# Substitutions in a minibinder against a Bacteroidota 2'-5' RNA ligase

The surface covered by the binder was a patch of strands and loops on a 2'-5' RNA ligase from Bacteroidota, mixing hydrophobic side chains with charged ones. The starting minibinder, 75 residues long, met it mainly through helix 3.

Target sequence: MSKTRRQLTLFIDEPLAKAIEDIRKTFNPKQYALIKSHVTLCREDEIEEIGKVIQNLYNLNHNYVTIAFGSATRFAQAKGVLIPAKSDNEQFHQLRSIVLQGIIDSPKQHDPHITLIHPRNGICTDSIFEEIKKTKLPTKLIFKEISLIEQTEGQAWRILKTFALKG

Starting binder: MKFPESTLEKLRRFGYLTMAEDYEEFRENGATREELKDFLRVARINLDDAEEYGSEEKAEFLRELVAFLERVLAQ

Modelled complex:
Amino acid sequence: MSKTRRQLTLFIDEPLAKAIEDIRKTFNPKQYALIKSHVTLCREDEIEEIGKVIQNLYNLNHNYVTIAFGSATRFAQAKGVLIPAKSDNEQFHQLRSIVLQGIIDSPKQHDPHITLIHPRNGICTDSIFEEIKKTKLPTKLIFKEISLIEQTEGQAWRILKTFALKG
Amino acid sequence: MKFPESTLEKLRRFGYLTMAEDYEEFRENGATREELKDFLRVARINLDDAEEYGSEEKAEFLRELVAFLERVLAQ
């Protein structure tokens, strides 16, 4: 049985993604080859009821989501690097609740973030982290669509469908 | 607001060094509400990682820390 994973994801648009993708290409090429830079909206275990999730997405009427970000931070015993959320990001949490409505009554608090170096397939030394800290990275991004993505057998993630938000 | 020293020792032992630096600063000088929110966000991300890829010992510690921070911020 092949292992298939699905997520809901907010991809970062090209001009704003450049600095992020330059870091990922340089220091985490394995992850760079699998998926473009993004913010995960819903993880695999939250959307197993995919039919209900898709129904919620088709019925969705939600404004663009603006997410505010803090400074690059190490995580997972200093093996990884991410850009964490900076403020409450209430629009992001509201969107999560709507998408999971009728599926998960009290979804786990999931803060938005952008992973620069994945801790299991990238390498982060003190020197690499200091270089990342010197890079100008986005502090605020606007997301205009949700992507339903799928990975089979550890291959690159592919977009199955996108759902537009409203401006 | 009180930040137990035992939490700082566990942050260091488990290798959450950025969190340990922030936590030590909170113990010495206090923390603003916004600083605690930022810290909680990173703690949640590390908890998610520990639950999926880490040890149960790390996950249990982070669950307790997250719960503590949530209680403090609910006041």
């Amino acid at each position: 049985m092949s292992k298939t994973r699905r997520q809901l994801t907010l991809f970062i648009d090209e001009p704003l993604a450049k600095a992020i993708e330059d870091i990922r290409k340089t220091f985490n090429p394995k992850q760079y080859a699998l998926i473009k830079s993004h913010v995960t909206l819903c993880r695999e275990d939250e959307i197993e009821e995919i039919g209900k999730v898709i129904q919620n997405l088709y019925n969705l009427n939600h404004n663009y989501v603006t997410i505010a970000f803090g400074s690059a931070t190490r995580f997972a015993q200093a093996k990884g690097v991410l850009i964490p959320a900076k403020s409450d990001n209430e629009q992001f949490h509201q969107l999560r609740s709507i998408v999971l409505q009728g599926i998960i009554d009290s979804p786990k608090q999931h803060d938005p973030h952008i992973t620069l170096i994945h801790p299991r397939n990238g390498i982060c030394t003190d020197s690499i982290f200091e270089e990342i800290k010197k890079t100008k990275l986005p502090t605020k991004l606007i997301f205009k669509e949700i992507s339903l993505i799928e990975q089979t057998e550890g291959q690159a993630w592919r977009i199955l469908k996108t759902f537009a938000l409203k401006g | 607001m009180k930040f137990p020293e035992s939490t700082l020792e566990k942050l260091r032992r488990f290798g959450y060094l950025t969190m340990a630096e922030d936590y030590e600063e909170f113990r010495e000088n206090g923390a603003t509400r916004e600083e605690l929110k930022d810290f909680l966000r990173v703690a949640r991300i590390n908890l998610d990682d520990a639950e999926e890829y880490g040890s149960e010992e790390k996950a249990e510690f982070l669950r307790e820390l997250v719960a503590f921070l949530e209680r403090v911020l609910a006041q």

All structures and outcomes were computed, with a model scoring each interface, and none was measured. Each round was compared with the template, the best design up to that point.

## Round 1: D48E

Binder D48, in helix 3, formed a salt bridge with target K108. Lengthening it to glutamate was predicted to be helpful, and the variant became the template. E48 hydrogen-bonded to target H110 instead, probably thanks to its extra reach.

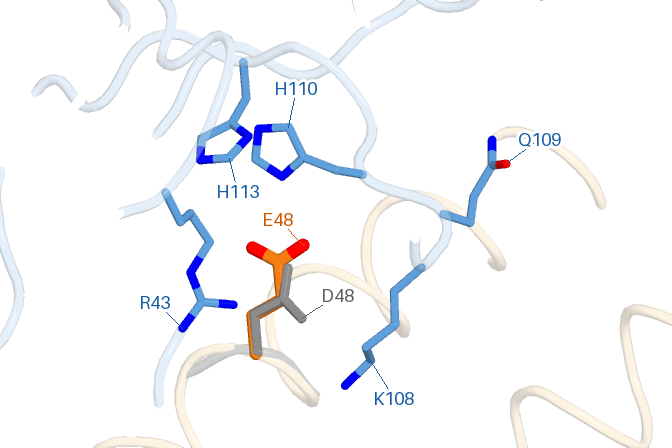
D48E near target R43, K108 and H110, with the old side chain gray, the new one orange and target residues blue. Throughout, dashed lines are the polar contacts of just the one model drawn; the text follows the consensus of the predictions, so the two can differ.

## Round 2: E48Q

Glutamine removed the charge from the binder's partner for H110. The modelled interaction was about as strong, and E48 stayed. Q48 rested against target R43 without that hydrogen bond, suggesting that length mattered more here than charge.

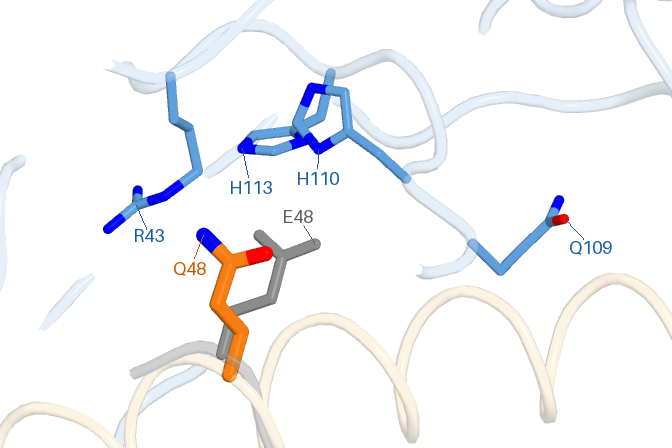
E48Q with target R43, Q109 and H110.

## Round 3: K37V

Binder K37, in helix 3, paired with target D88. Valine was inferior by the score and was dropped. The variant could not be placed reliably; losing the salt bridge or putting a β-branched residue in a helix may have contributed.

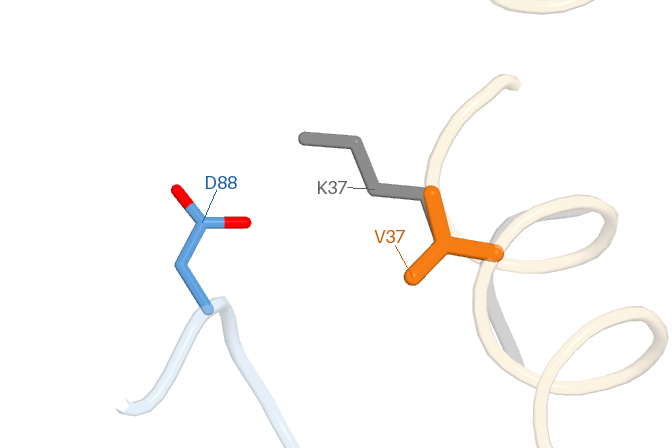
K37V beside target D88.

## Round 4: N46D

Binder N46, in helix 3, hydrogen-bonded to the backbone of target A76. Aspartate was predicted to be harmless but was not adopted. It kept that bond and touched target F75, so similar shape apparently sufficed.

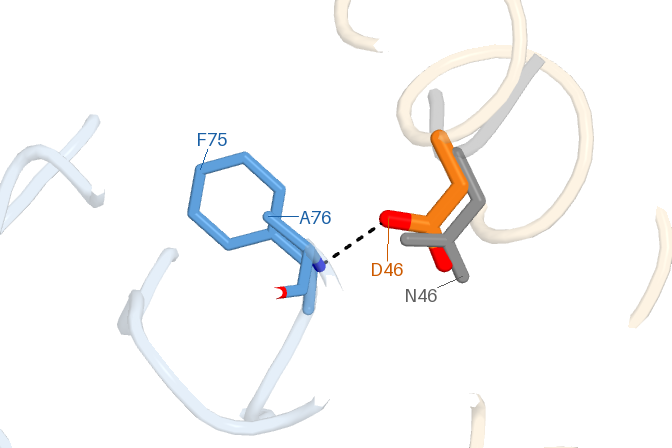
N46D with target F75 and A76.

## Round 5: T18D

Binder T18, in helix 2, only grazed target R74. With aspartate the modelled interaction became much stronger, and this became the template. D18 formed a salt bridge with R74, plausibly giving helix 2 an anchor of its own.

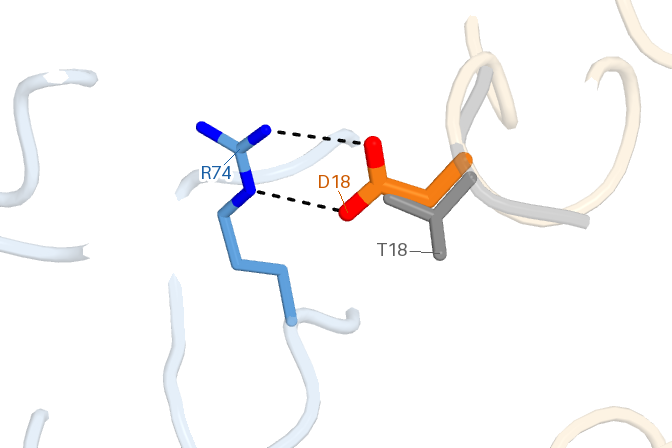
T18D beside target R74.

## Round 6: G15A+D38E+R44E+E48A

The binder's loop residue G15 lay at the edge of target Q77. In helix 3, D38 paired with target K86, R44 touched Q109 and paired with D111, and E48 now engaged both R43 and H110.

The combination was predicted to be very harmful and was discarded. No dependable binding arrangement emerged. E44 would face the acidic D111 and A48 could make no polar side-chain contacts, but no single cause was isolated.

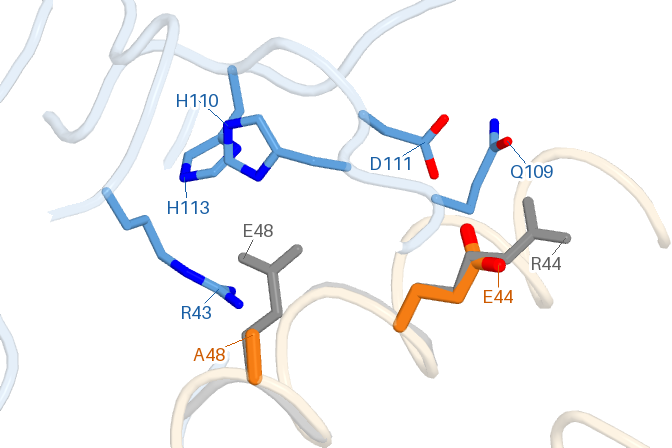
E48A and R44E laid onto the template's pose, with target R43, H110 and D111.

## Round 7: N46F+D49K+E52D+K58D

In binder helix 3, N46 bonded to the target's A76 backbone and D49 paired with target R120, while E52 sat near a like charge, target E44. Binder K58, in helix 4, brushed target Q77.

The set was superior by the score and became the template. The binder shifted: F46 nestled against target T73, F75 and L82, K49 lay along F75 and hydrogen-bonded to H113, and D52 paired with R43. D58 had no lasting contact. Binder F14 and G15 gained backbone hydrogen bonds to target Q77 and A78, while binder Y16 moved from Q77 to F75 and D38 lost K86. Better hydrophobic coverage and charge matching may both have helped, though the credit belonged to the whole set.

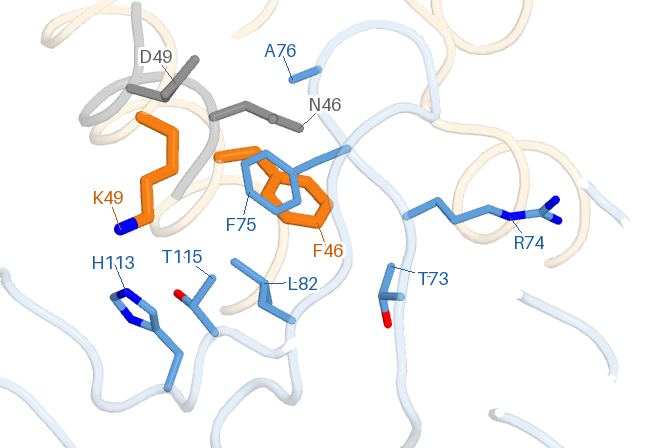
D49K and N46F among target T73, F75, L82 and H113.

## Round 8: L17R

Binder L17, in helix 2, leaned on target R74 and A78. Arginine made the modelled interaction weaker and was rejected. R17 reached target D126 for a salt bridge but also approached R74, where repulsion and lost packing likely outweighed the gain.

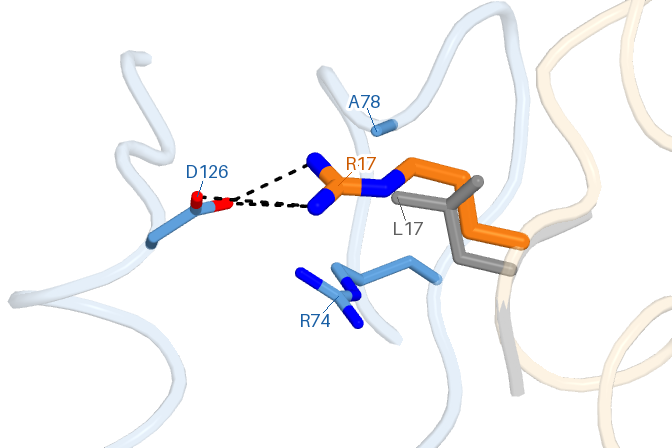
L17R with target R74, A78 and D126.

## Round 9: Y16L+D18T+N29R+V42T

The binder's loop residue Y16 touched target F75, and V42 in helix 3 touched P84. D18 now contacted target T73 and F129 and held R74 by both backbone and side chain. Binder N29, in helix 2, had no regular partner.

Together these were predicted to be harmless, and the template stood. L16 and T42 preserved their packing, R29 stayed free, and binder D58 gained a hydrogen bond to target Q77. T18 lost the salt bridge but retained T73 and the R74 backbone bond, which may have sufficed in this pose, unless the other substitutions compensated.

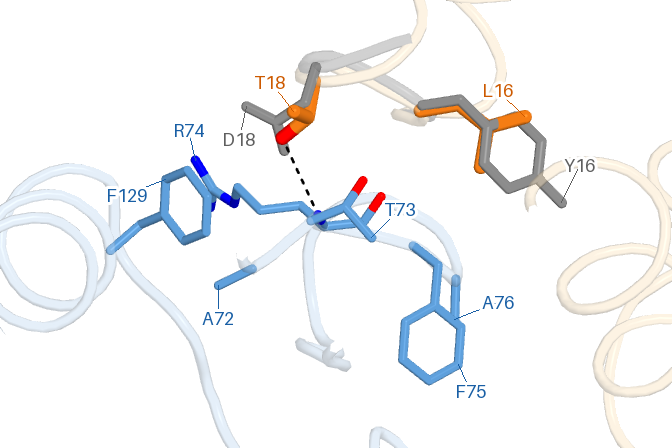
D18T and Y16L with target T73, R74 and F75.

## Round 10: D18A

Alanine alone replaced the binder aspartate that held target R74. The variant was far inferior by the score and was discarded. Its placement on the target was uncertain. Read alongside round 9, this suggested a need for a polar, hydrogen-bonding side chain, with charge not always essential.

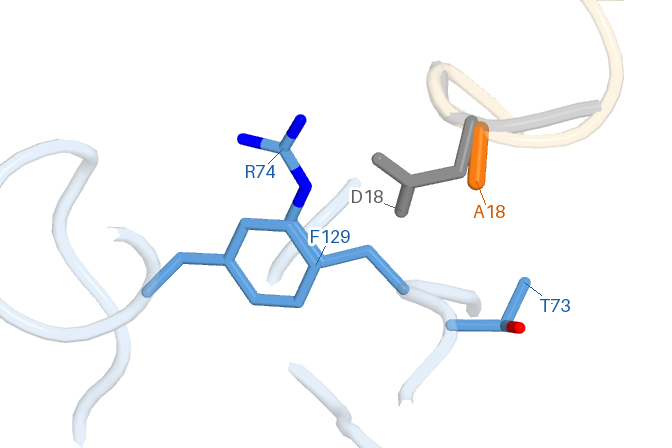
D18A laid onto the template's pose, with target T73, R74 and F129.

## Round 11: Y53I

Binder Y53, in the loop after helix 3, covered target F75, H118 and P119. Isoleucine was predicted to be harmful, so tyrosine remained. I53 merely skimmed A76 and P119, apparently unable to span the surface that the ring had covered.

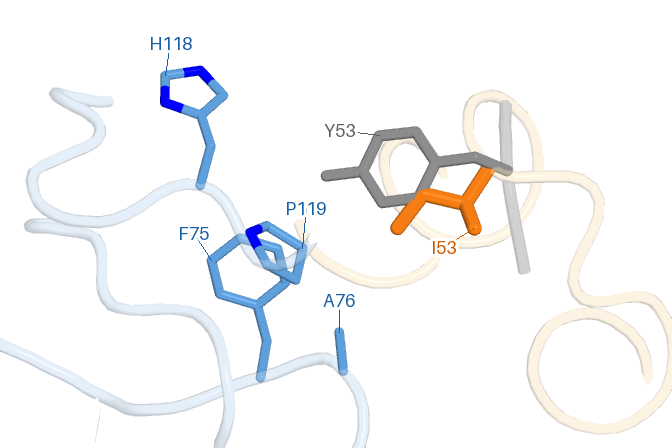
Y53I with target F75, H118 and P119.

## Round 12: V42A

Binder V42 sat against target P84. Trimming it to alanine left the modelled interaction essentially unchanged, and valine was kept. A42 had no persistent contact, implying that this packing contributed little.

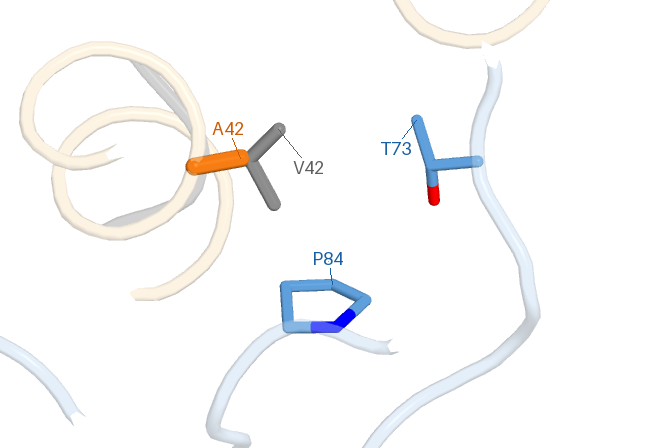
V42A near target T73 and P84.

## Round 13: R41Q

Binder R41, in helix 3, paired with target D88, bonded to the S87 backbone and touched D111. Glutamine was level by the score and was not carried forward. Q41 hydrogen-bonded to target N89 and the backbones of A85 and K86. Binder K37 took over D88, possibly compensating, while the F14 and G15 backbone bonds disappeared.

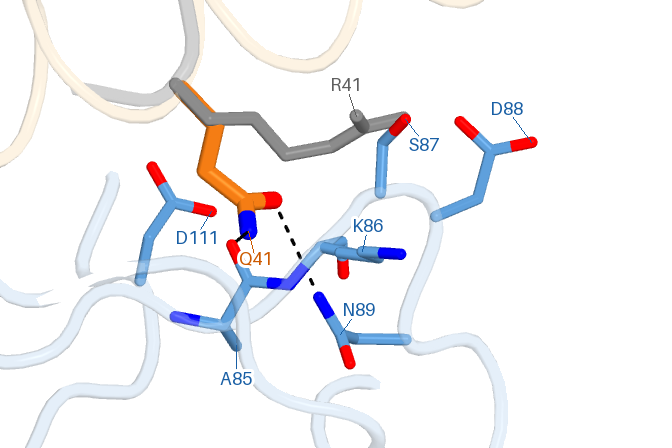
R41Q with target A85, K86, D88 and N89.

## Round 14: R41A

Alanine cut back the same arginine, which had engaged target S87, D88 and D111. This was predicted to be harmless, and the template stayed. A41 hardly reached the target, and the F14 and G15 bonds were again absent. Binder K37 once more paired with D88, suggesting that a neighbour could cover for R41.

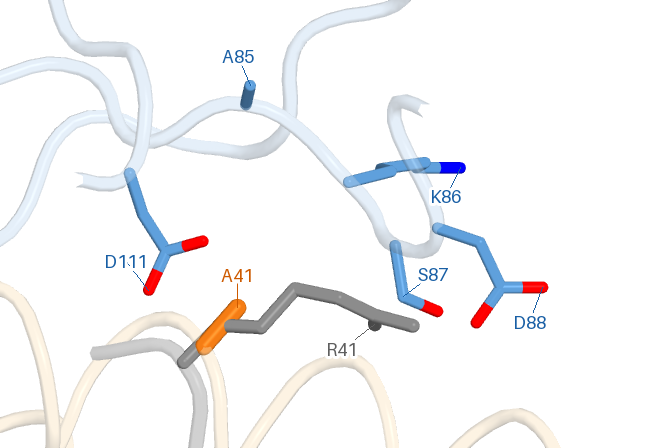
R41A with target S87, D88 and D111.

## Round 15: D52E

Binder D52 formed a salt bridge with target R43. With glutamate the modelled interaction became much weaker, and the substitution was rejected. E52 found no stable partner. Glutamate had reached R43 in the starting design, so the shorter side chain was probably a requirement of the shifted pose.

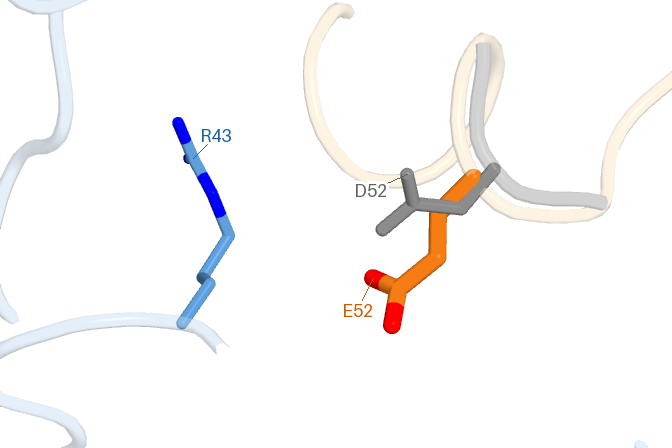
D52E beside target R43.

## Final design

The best design was the round 7 template, carrying T18D+N46F+D48E+D49K+E52D+K58D. It was far superior to the start by the score, with a confidently predicted interface.

Final binder: MKFPESTLEKLRRFGYLDMAEDYEEFRENGATREELKDFLRVARIFLEKAEDYGSEEDAEFLRELVAFLERVLAQ

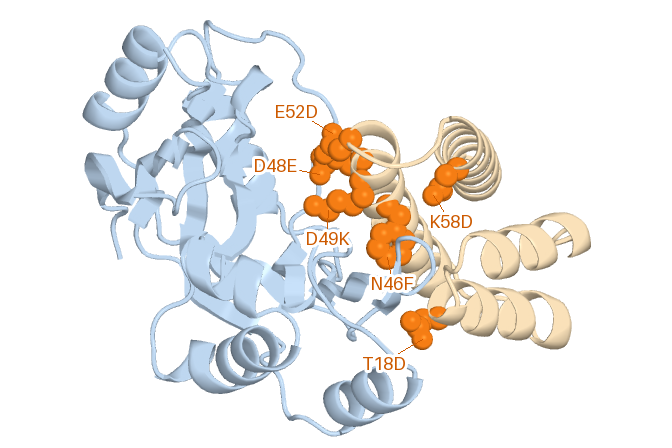
The final complex, with the target pale blue, the binder pale orange and side chains differing from the start as orange spheres.

## What this target wants

The predictions favored covering the target's hydrophobic patch around F75, L82 and P84 with binder I45, F46, the aliphatic stem of K49 and an aromatic ring at 53. Of these, only Y53 was tested alone.

Around that patch, they favored a polar residue, preferably aspartate, at binder 18 facing target R74, with leucine beside it at 17. Near target R43 and H110, glutamate or glutamine suited binder 48, while 52 needed the shorter aspartate in the final pose. Binder 41 and 42 tolerated smaller side chains, although a basic partner for target D88 seemed worth keeping.

The models argued against arginine at binder 17, alanine at 18, isoleucine at 53, glutamate at 52 in the final pose and, in an early template, valine at 37.